A phenylalanine, set between a tryptophan and a glycine in a loop, marked the binding site on flavodoxin from Methanobrevibacter woesei. Against it lay an 84-residue minibinder with three helices and an arginine-rich N-terminal tail.

Target sequence: MDLIAYFSISGNTKKVAEKLNSLVDADIFEIKAKKEYPTEYRSLVDVSKVEWEENQRPELAEDINIEEYDKLFLLYPNWFGTVPMVVATFLETHDFAGKTIQPICTNGGGGLGNSVSFIEELTDGEVFEGLGITSSQVDTCEDKLSKII

Starting binder: MRRRRRRSRAEAQAEQEQQRQQYRSLEQRVRDAARNSGSEAELAQAFSDFAGFLALQMDGTDAEYRRYRREAFQEHVEEYRRNR

Here is the predicted structure of the unmutated complex.
């Protein structure tokens, strides 16, 4: 069975997750931090910068048991060239042995950055080549998503 | 089936640190130009380099991006003018 795990503040990544869920039969889980993130873009950039510079691990608001899933689609926005630090928390709290991870990164034009390498650093799962979806592609990304299913 | 070679932990950590160093360097150039430069043109160039790098590092819409660039640059210009 497959899991779609996503983190989204602006809604771009959530839209991609919903489109992916229309294409695959999977459970869906939103990764949420216990802390609240600002939704205003400039404030969000400032908060994410501090998390990234300090290599923080924000606490999860809730979690999920992933033992029954064989494949995880991991969807996240590019924050400072990598996964958001709360997604790093999610990756570190689970055992991915014997599981596959398909990264899907929403971005403003920077692609995946070093996010796939960072996911590989944090997990013992098999990490596939990532898929980048730019902000302008979010509403029309079905063809791209179909290529990695 | 062929698989691409997985990147090592050391390589991933080195790339993350390189990005942090590049971000700090670009940000510092903007602050130095706002406080110490002899011209607004030097500030504009330092900010352009920094904002270009930042745009590649954060997810956002084109409108959010343009607003961020405008507002953040204006704050640095205000600091520059206060230091004259």
């Amino acid at each position: 069975m497959d899991l779609i795990a996503y983190f989204s503040i602006s809604g771009n990544t959530k839209k991609v997750a919903e489109k992916l869920n229309s294409l695959v039969d999977a459970d869906i889980f939103e990764i949420k931090a216990k802390k609240e993130y600002p939704t205003e873009y400039r404030s969000l950039v400032d908060v994410s910068k501090v998390e990234w510079e300090e290599n923080q691990r924000p606490e999860l608001a809730e979690d999920i048991n992933i033992e029954e899933y064989d494949k995880l689609f991991l969807l996240y926005p590019n924050w400072f060239g990598t996964v958001p630090m709360v997604v790093a928390t999610f990756l570190e709290t689970h055992d991915f042995a014997g599981k596959t991870i398909q990264p899907i990164c929403t971005n403003g034009g920077g692609g995946l950055g070093n996010s796939v390498s960072f996911i590989e650093e944090l997990t013992d799962g098999e990490v596939f080549e990532g898929l980048g979806i730019t902000s302008s592609q979010v509403d029309t990304c079905e063809d791209k998503l179909s290529k990695i299913i | 089936m062929r698989r691409r070679r997985r990147r090592s932990r050391a390589e991933a950590q080195a790339e993350q640190e390189q990005q942090r160093q590049q971000y700090r360097s670009l940000e510092q150039r903007v602050r130095d130009a706002a406080r110490n430069s002899g011209s607004e043109a030097e500030l504009a160039q330092a900010f352009s380099d920094f904002a270009g790098f930042l745009a590649l590092q954060m997810d956002g819409t084109d409108a959010e991006y343009r607003r961020y660039r405008r507002e953040a640059f204006q704050e640095h210009v205000e600091e520059y003018r206060r230091n004259r």

Every structure and binding effect described here was computed, and none was measured.

## Design 1: Q19R, L54E, M58K

Introducing Q19R, L54E and M58K left predicted affinity about unchanged. In helix 1, R19 touched target N114 without the former hydrogen bond, and in helix 2, E54 kept target F80 but lost V45. Loop residue K58 traded target W79 and F80 for Y41 and a hydrogen bond to S48. Gains may have offset losses, and the starting binder remained the incumbent, the best design so far.

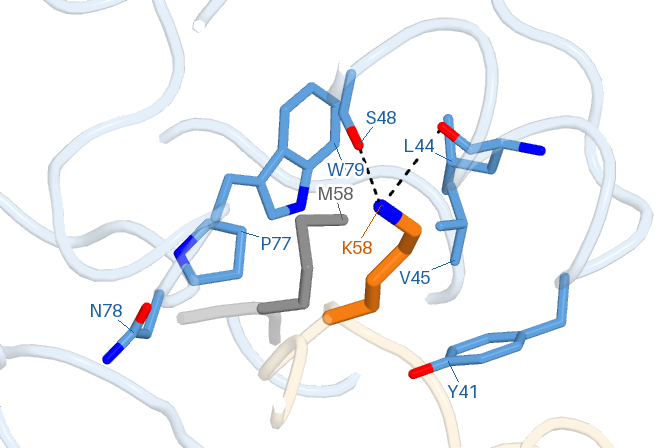
M58K near target Y41, V45, S48 and W79, with the old binder laid onto the new pose (old side chain gray, new orange, target blue). Throughout, dashed lines are the polar contacts of just the one model drawn; only those that persist from model to model count as bonds in the text.

## Design 2: Q57T

The binder bearing Q57T was predicted to stick far better than the incumbent. At the end of helix 2, threonine preserved the packing on target F80 and the backbone pairing with F80 and G81, losing only glutamine's side-chain bond to G81. Its short, branched side chain may have fitted this loop more easily. Binder R9 also gained a salt bridge to target E121. The swap was kept.

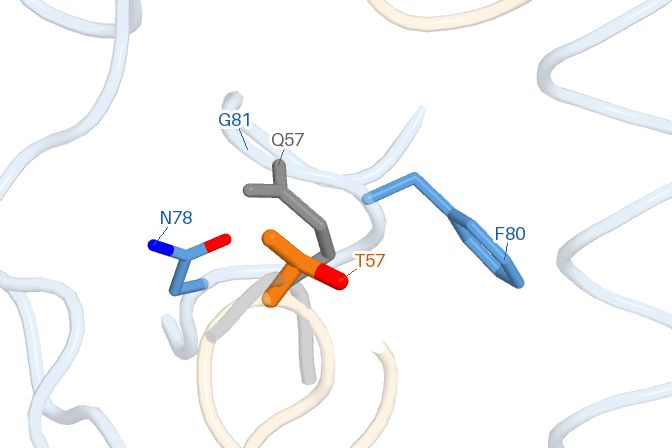
Q57T beside target N78, F80 and G81.

## Design 3: Q16L

With Q16L, the modelled binder held the target about as firmly. In helix 1, glutamine had rested against target F118, whereas leucine only grazed N114. A hydrophobic side chain generally helps when buried, and this one apparently found little cover. The incumbent stayed.

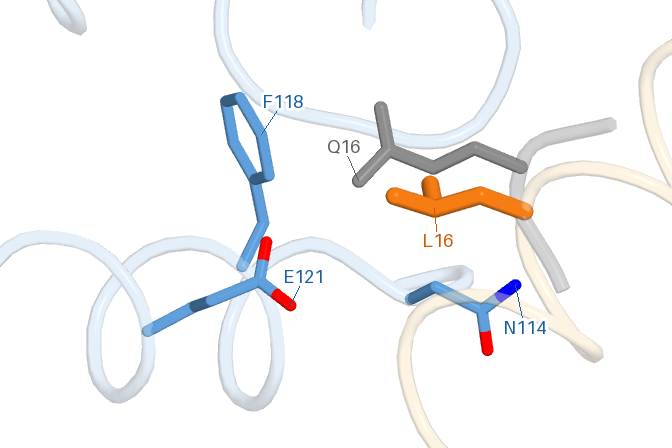
Q16L near target N114, F118 and E121.

## Design 4: Y23E, E64M

Adding Y23E and E64M was expected to weaken binding. Helix 1 residue Y23 had covered target K49, W52 and F80, while glutamate formed salt bridges to R42 and K49. In helix 3, M64 added target T39, E40 and L44 to the existing Y41 contact. Lost aromatic packing may have outweighed these gains, though the pose also shifted. Neither swap was kept.

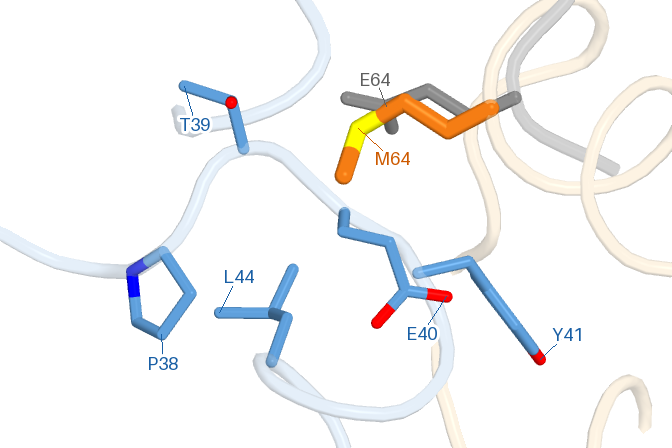
E64M near target T39, E40, Y41 and L44, with the old binder superposed.

## Design 5: E27D, L56N

Introducing E27D and L56N decreased predicted affinity. The shorter acid in helix 1 lost the salt bridge to target K49. In helix 2, L56 had lain against target G109 and G110 and paired with the G110 backbone, but asparagine merely brushed N78 and G110. Either loss could have mattered, and the incumbent stood.

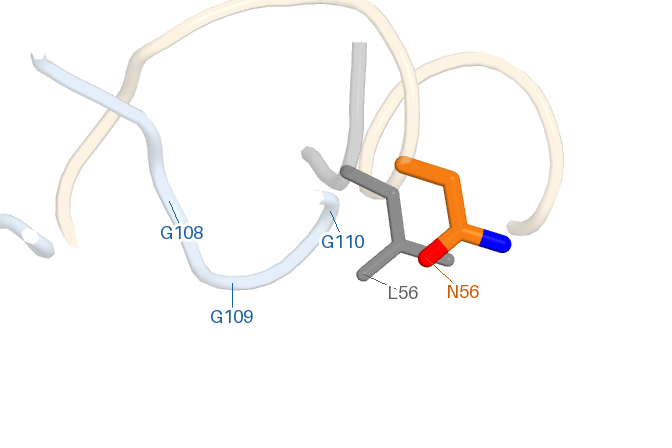
L56N beside target G108, G109 and G110.

## Design 6: D59G, G60S

The binder bearing D59G and G60S was predicted to stick far worse. In the loop after helix 2, D59 had hydrogen-bonded to target N12, T106 and N78 while nestling against P77 and N107. The backbone of binder G60 had also bonded to target N12. The variant could not be placed reliably, so loss of an anchor or crowding at position 60 remained inferences. Both swaps were dropped.

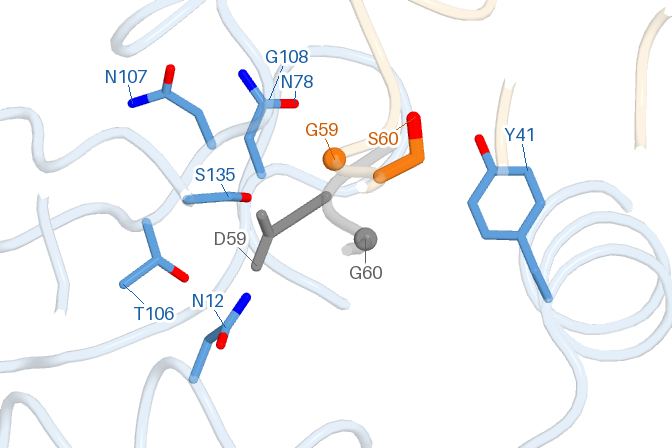
D59G and G60S near target N12, N78, T106 and N107.

## Design 7: M1Q, A12L

With M1Q and A12L, the modelled binder held the target more firmly. Helix 1 residue A12 had scarcely reached target E121, but leucine packed against N114, S117, F118 and E121, plausibly filling spare room. At the previously unengaged tip of the tail, Q1 touched target F128 and hydrogen-bonded to K71 and the I148 backbone. Either swap could have helped, and both were carried forward.

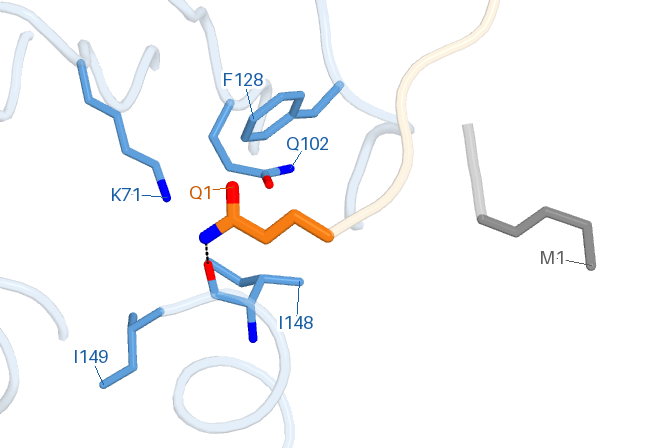
M1Q near target K71, F128 and I148, with the old binder superposed.

## Design 8: R5W, G60I

Adding R5W and G60I was expected to make binding much weaker. Tail residue R5 had only skimmed target E120, whereas the G60 backbone had bonded to target N12. No dependable pose emerged. Glycine permits turns that branched residues resist, so isoleucine may have distorted the loop, although the tryptophan could not be cleared of blame. The incumbent stayed.

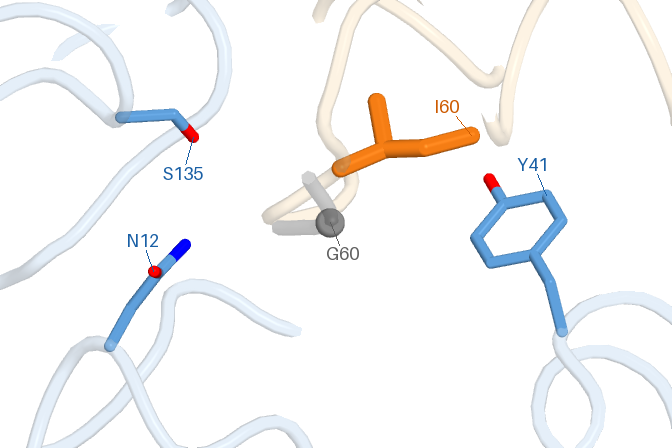
G60I near target N12, Y41 and S135.

## Design 9: L12Y, Q19Y

Introducing L12Y and Q19Y into helix 1 increased predicted affinity. Y12 gave up target S117 and E121, retained N114 and F118, and added a hydrogen bond to T82. Y19 packed against target W52, F80 and G81, while binder Q16 took over the bond from position 19 to the target's F80 backbone. Tyrosine's ring and hydroxyl plausibly suited this mixed aromatic and polar surface. This design became the incumbent.

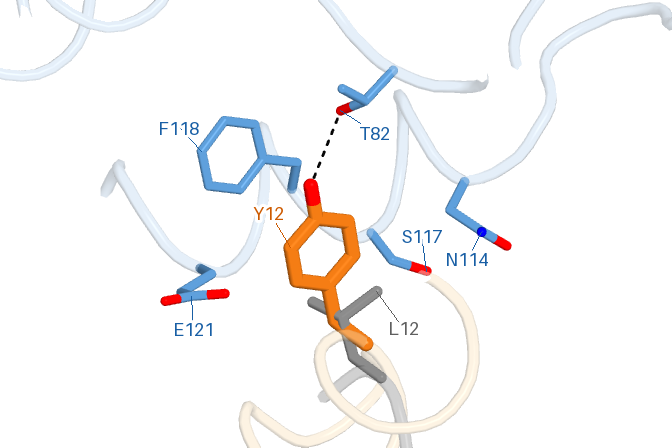
L12Y among target T82, N114, S117, F118 and E121.

## Design 10: R4E, Y65H, A72I

The binder bearing R4E, Y65H and A72I was predicted to stick far worse. Reversing the tail residue's charge removed a salt bridge to target E120 and packing on V116. In helix 3, H65 lost target G108 but hydrogen-bonded to Y41, and I72 touched target R42 as alanine had. An acid facing an acidic patch was a plausible but unisolated cause. All three swaps were discarded.

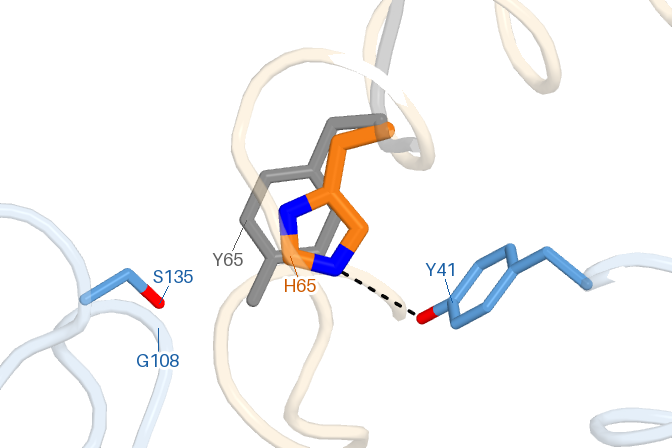
Y65H beside target Y41, G108 and S135.

## Design 11: R7L, A55R, L56Q

With R7L, A55R and L56Q, the modelled binder held the target more firmly. Tail residue L7 added packing on target N114 and still bonded to S117, now through its own backbone. In helix 2, R55 settled against target G108, which alanine had hardly reached, and Q56 lost leucine's packing but kept the backbone bond to target G110. Binder R6 also replaced R4 against target V116 and E120. The credit could not be divided, and all three swaps were kept.

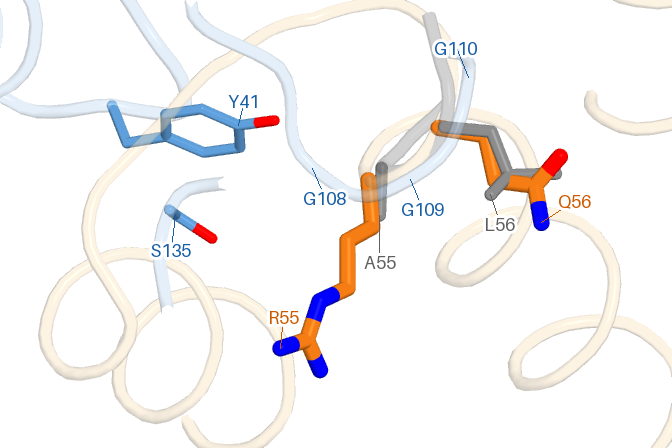
L56Q and A55R along target G108, G109 and G110.

## Design 12: E64D

Adding E64D was expected to make little difference to binding. The shorter acid in helix 3 stayed against target Y41 but no longer reached S10. New hydrogen bonds, including those from binder R55 and D62 to target S135, may have compensated. The incumbent kept E64.

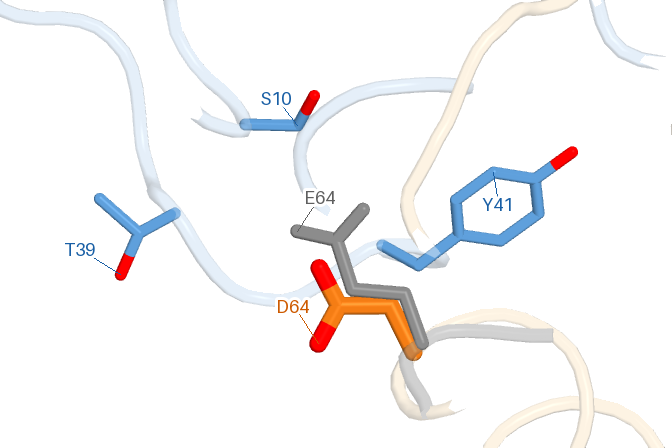
E64D near target S10, T39 and Y41.

## Design 13: Y68W

Introducing Y68W decreased predicted affinity. Both rings packed from helix 3 against target Y41 and R42, so the local contacts did not explain the drop. The larger ring may have disturbed its neighbours: despite gains elsewhere, binder M58 lost its hold on target Y41, and binder E64 its bond to target S10. Tyrosine stayed.

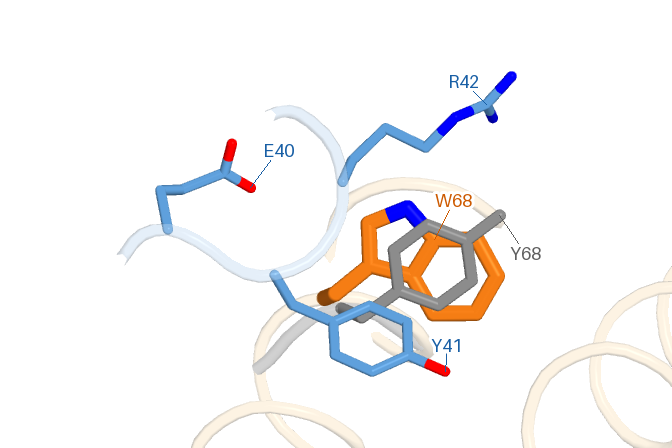
Y68W against target E40, Y41 and R42.

## Design 14: R6Q, Y23I

The binder bearing R6Q and Y23I was predicted to stick far worse. Tail residue R6 had touched target V116, formed a salt bridge with E120 and bonded to the V127 backbone. Neutral glutamine engaged only target E120. In helix 1, I23 kept target F80 and exchanged K49 for W52. Losing the charge, the ring or both could have been responsible, and the incumbent stood.

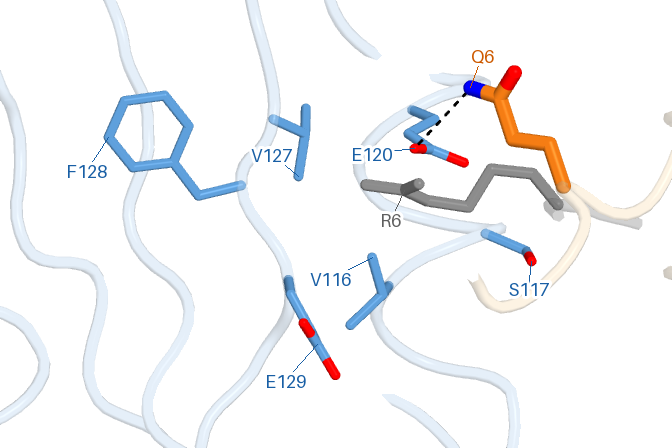
R6Q near target V116, E120 and V127.

## Design 15: T61Q, E64Q

With T61Q and E64Q, the modelled binder held the target less firmly. Loop residue Q61 stayed against target S10 and gained a bond to its backbone. Nearby, Q64 lost glutamate's bond to target S10 and only grazed T39 and Y41. Since E64D had lost that bond harmlessly, the missing charge, looser Y41 packing or the swap at 61 seemed likelier causes. Neither swap was retained.

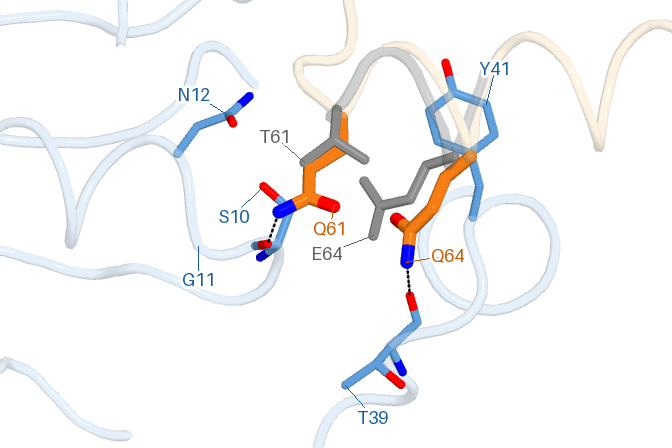
E64Q and T61Q near target S10, T39 and Y41.

## Design 16: R20S, R55L, T57H

Adding R20S, R55L and T57H was expected to weaken binding greatly. In helix 1, S20 kept target W52 and gained a hydrogen bond to E53. In helix 2, L55 made only glancing contact with target G108 and Y41, while H57 kept the backbone bond to target F80 but lost the packing. Given the earlier effect of Q57T, position 57 was a reasonable suspect. The incumbent stayed.

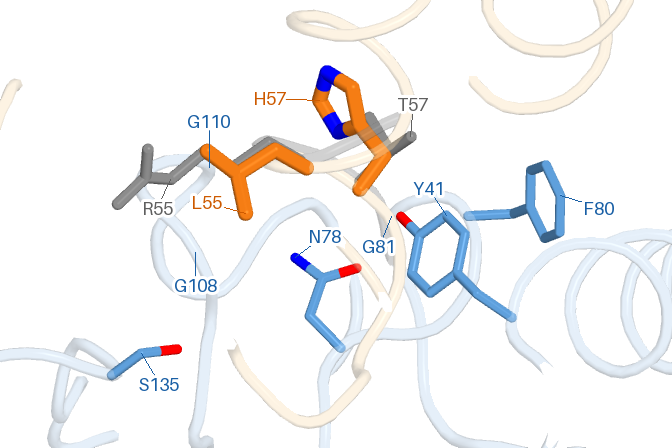
T57H and R55L near target Y41, F80, G81 and G108.

## Design 17: R2K, R3M

Introducing R2K and R3M left predicted affinity essentially unchanged. Binder R2 had lacked a stable partner, R3 had only brushed target E129, and neither replacement made lasting contact. This stretch of the tail probably contributed little, and the swaps were not adopted.

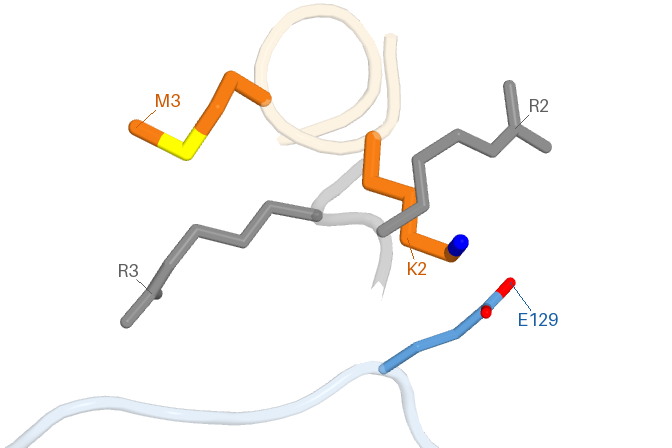
R3M and R2K near target E129, with the old binder superposed.

## Design 18: L7R, T57Q

The binder bearing L7R and T57Q, both returns to starting residues, was predicted to stick far worse. In the tail, R7 kept only packing on target S117, and neighbouring R6 lost target V116, V127 and the E120 salt bridge. Q57 made the same contacts with target F80 as threonine, so these explained nothing, although the outcome agreed with the earlier preference for threonine. The incumbent stood.

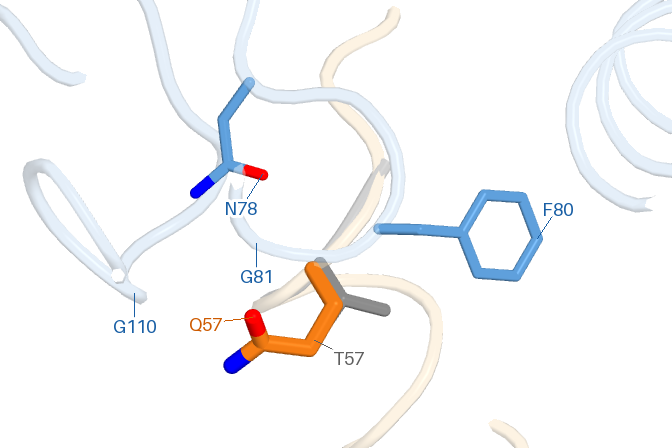
T57Q beside target N78, F80 and G81.

## What the predictions favored

Design 11 was the best overall, with a confidently modelled interface and far better predicted binding than the start. It carried M1Q, R7L, A12Y, Q19Y, A55R, L56Q and Q57T.

Final binder: QRRRRRLSRAEYQAEQEQYRQQYRSLEQRVRDAARNSGSEAELAQAFSDFAGFLRQTMDGTDAEYRRYRREAFQEHVEEYRRNR

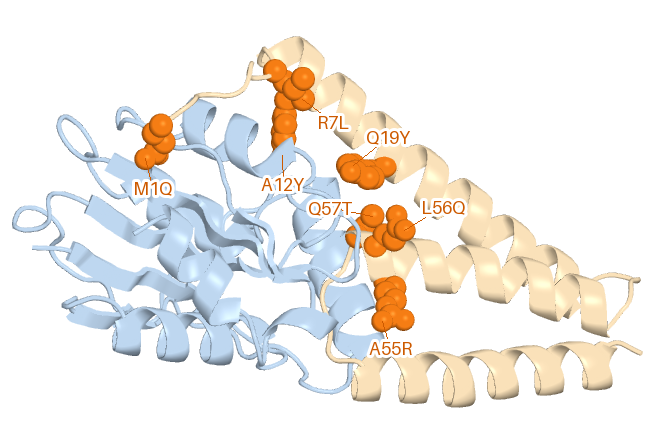
The final complex, with the target pale blue, the binder pale orange and side chains that differ from the start as orange spheres.

At the centre, the predictions favored binder residues 56 to 60 making backbone hydrogen bonds to the target. Compact T57 against target F80 was the only improvement isolated by a single swap. Beside it, the best binder had M58 among hydrophobic target residues, D59 bonding to target N12 and T106, and glycine at 60.

Along helix 1, the predictions favored tyrosines at 12, 19 and 23, spanning target F118, W52 and F80. They also favored binder R6 against target E120, binder L7 against target N114 and S117, and binder R55 against target G108, though all these preferences came from combined swaps. Near target Y41, either acid served at binder position 64, and tyrosine was preferred to tryptophan at 68.

The changes to avoid, mostly judged in combination, were replacing the binder's D59 and G60, putting glutamine or histidine at 57, removing the ring at 23, and taking the positive charge from whichever tail residue paired with target E120.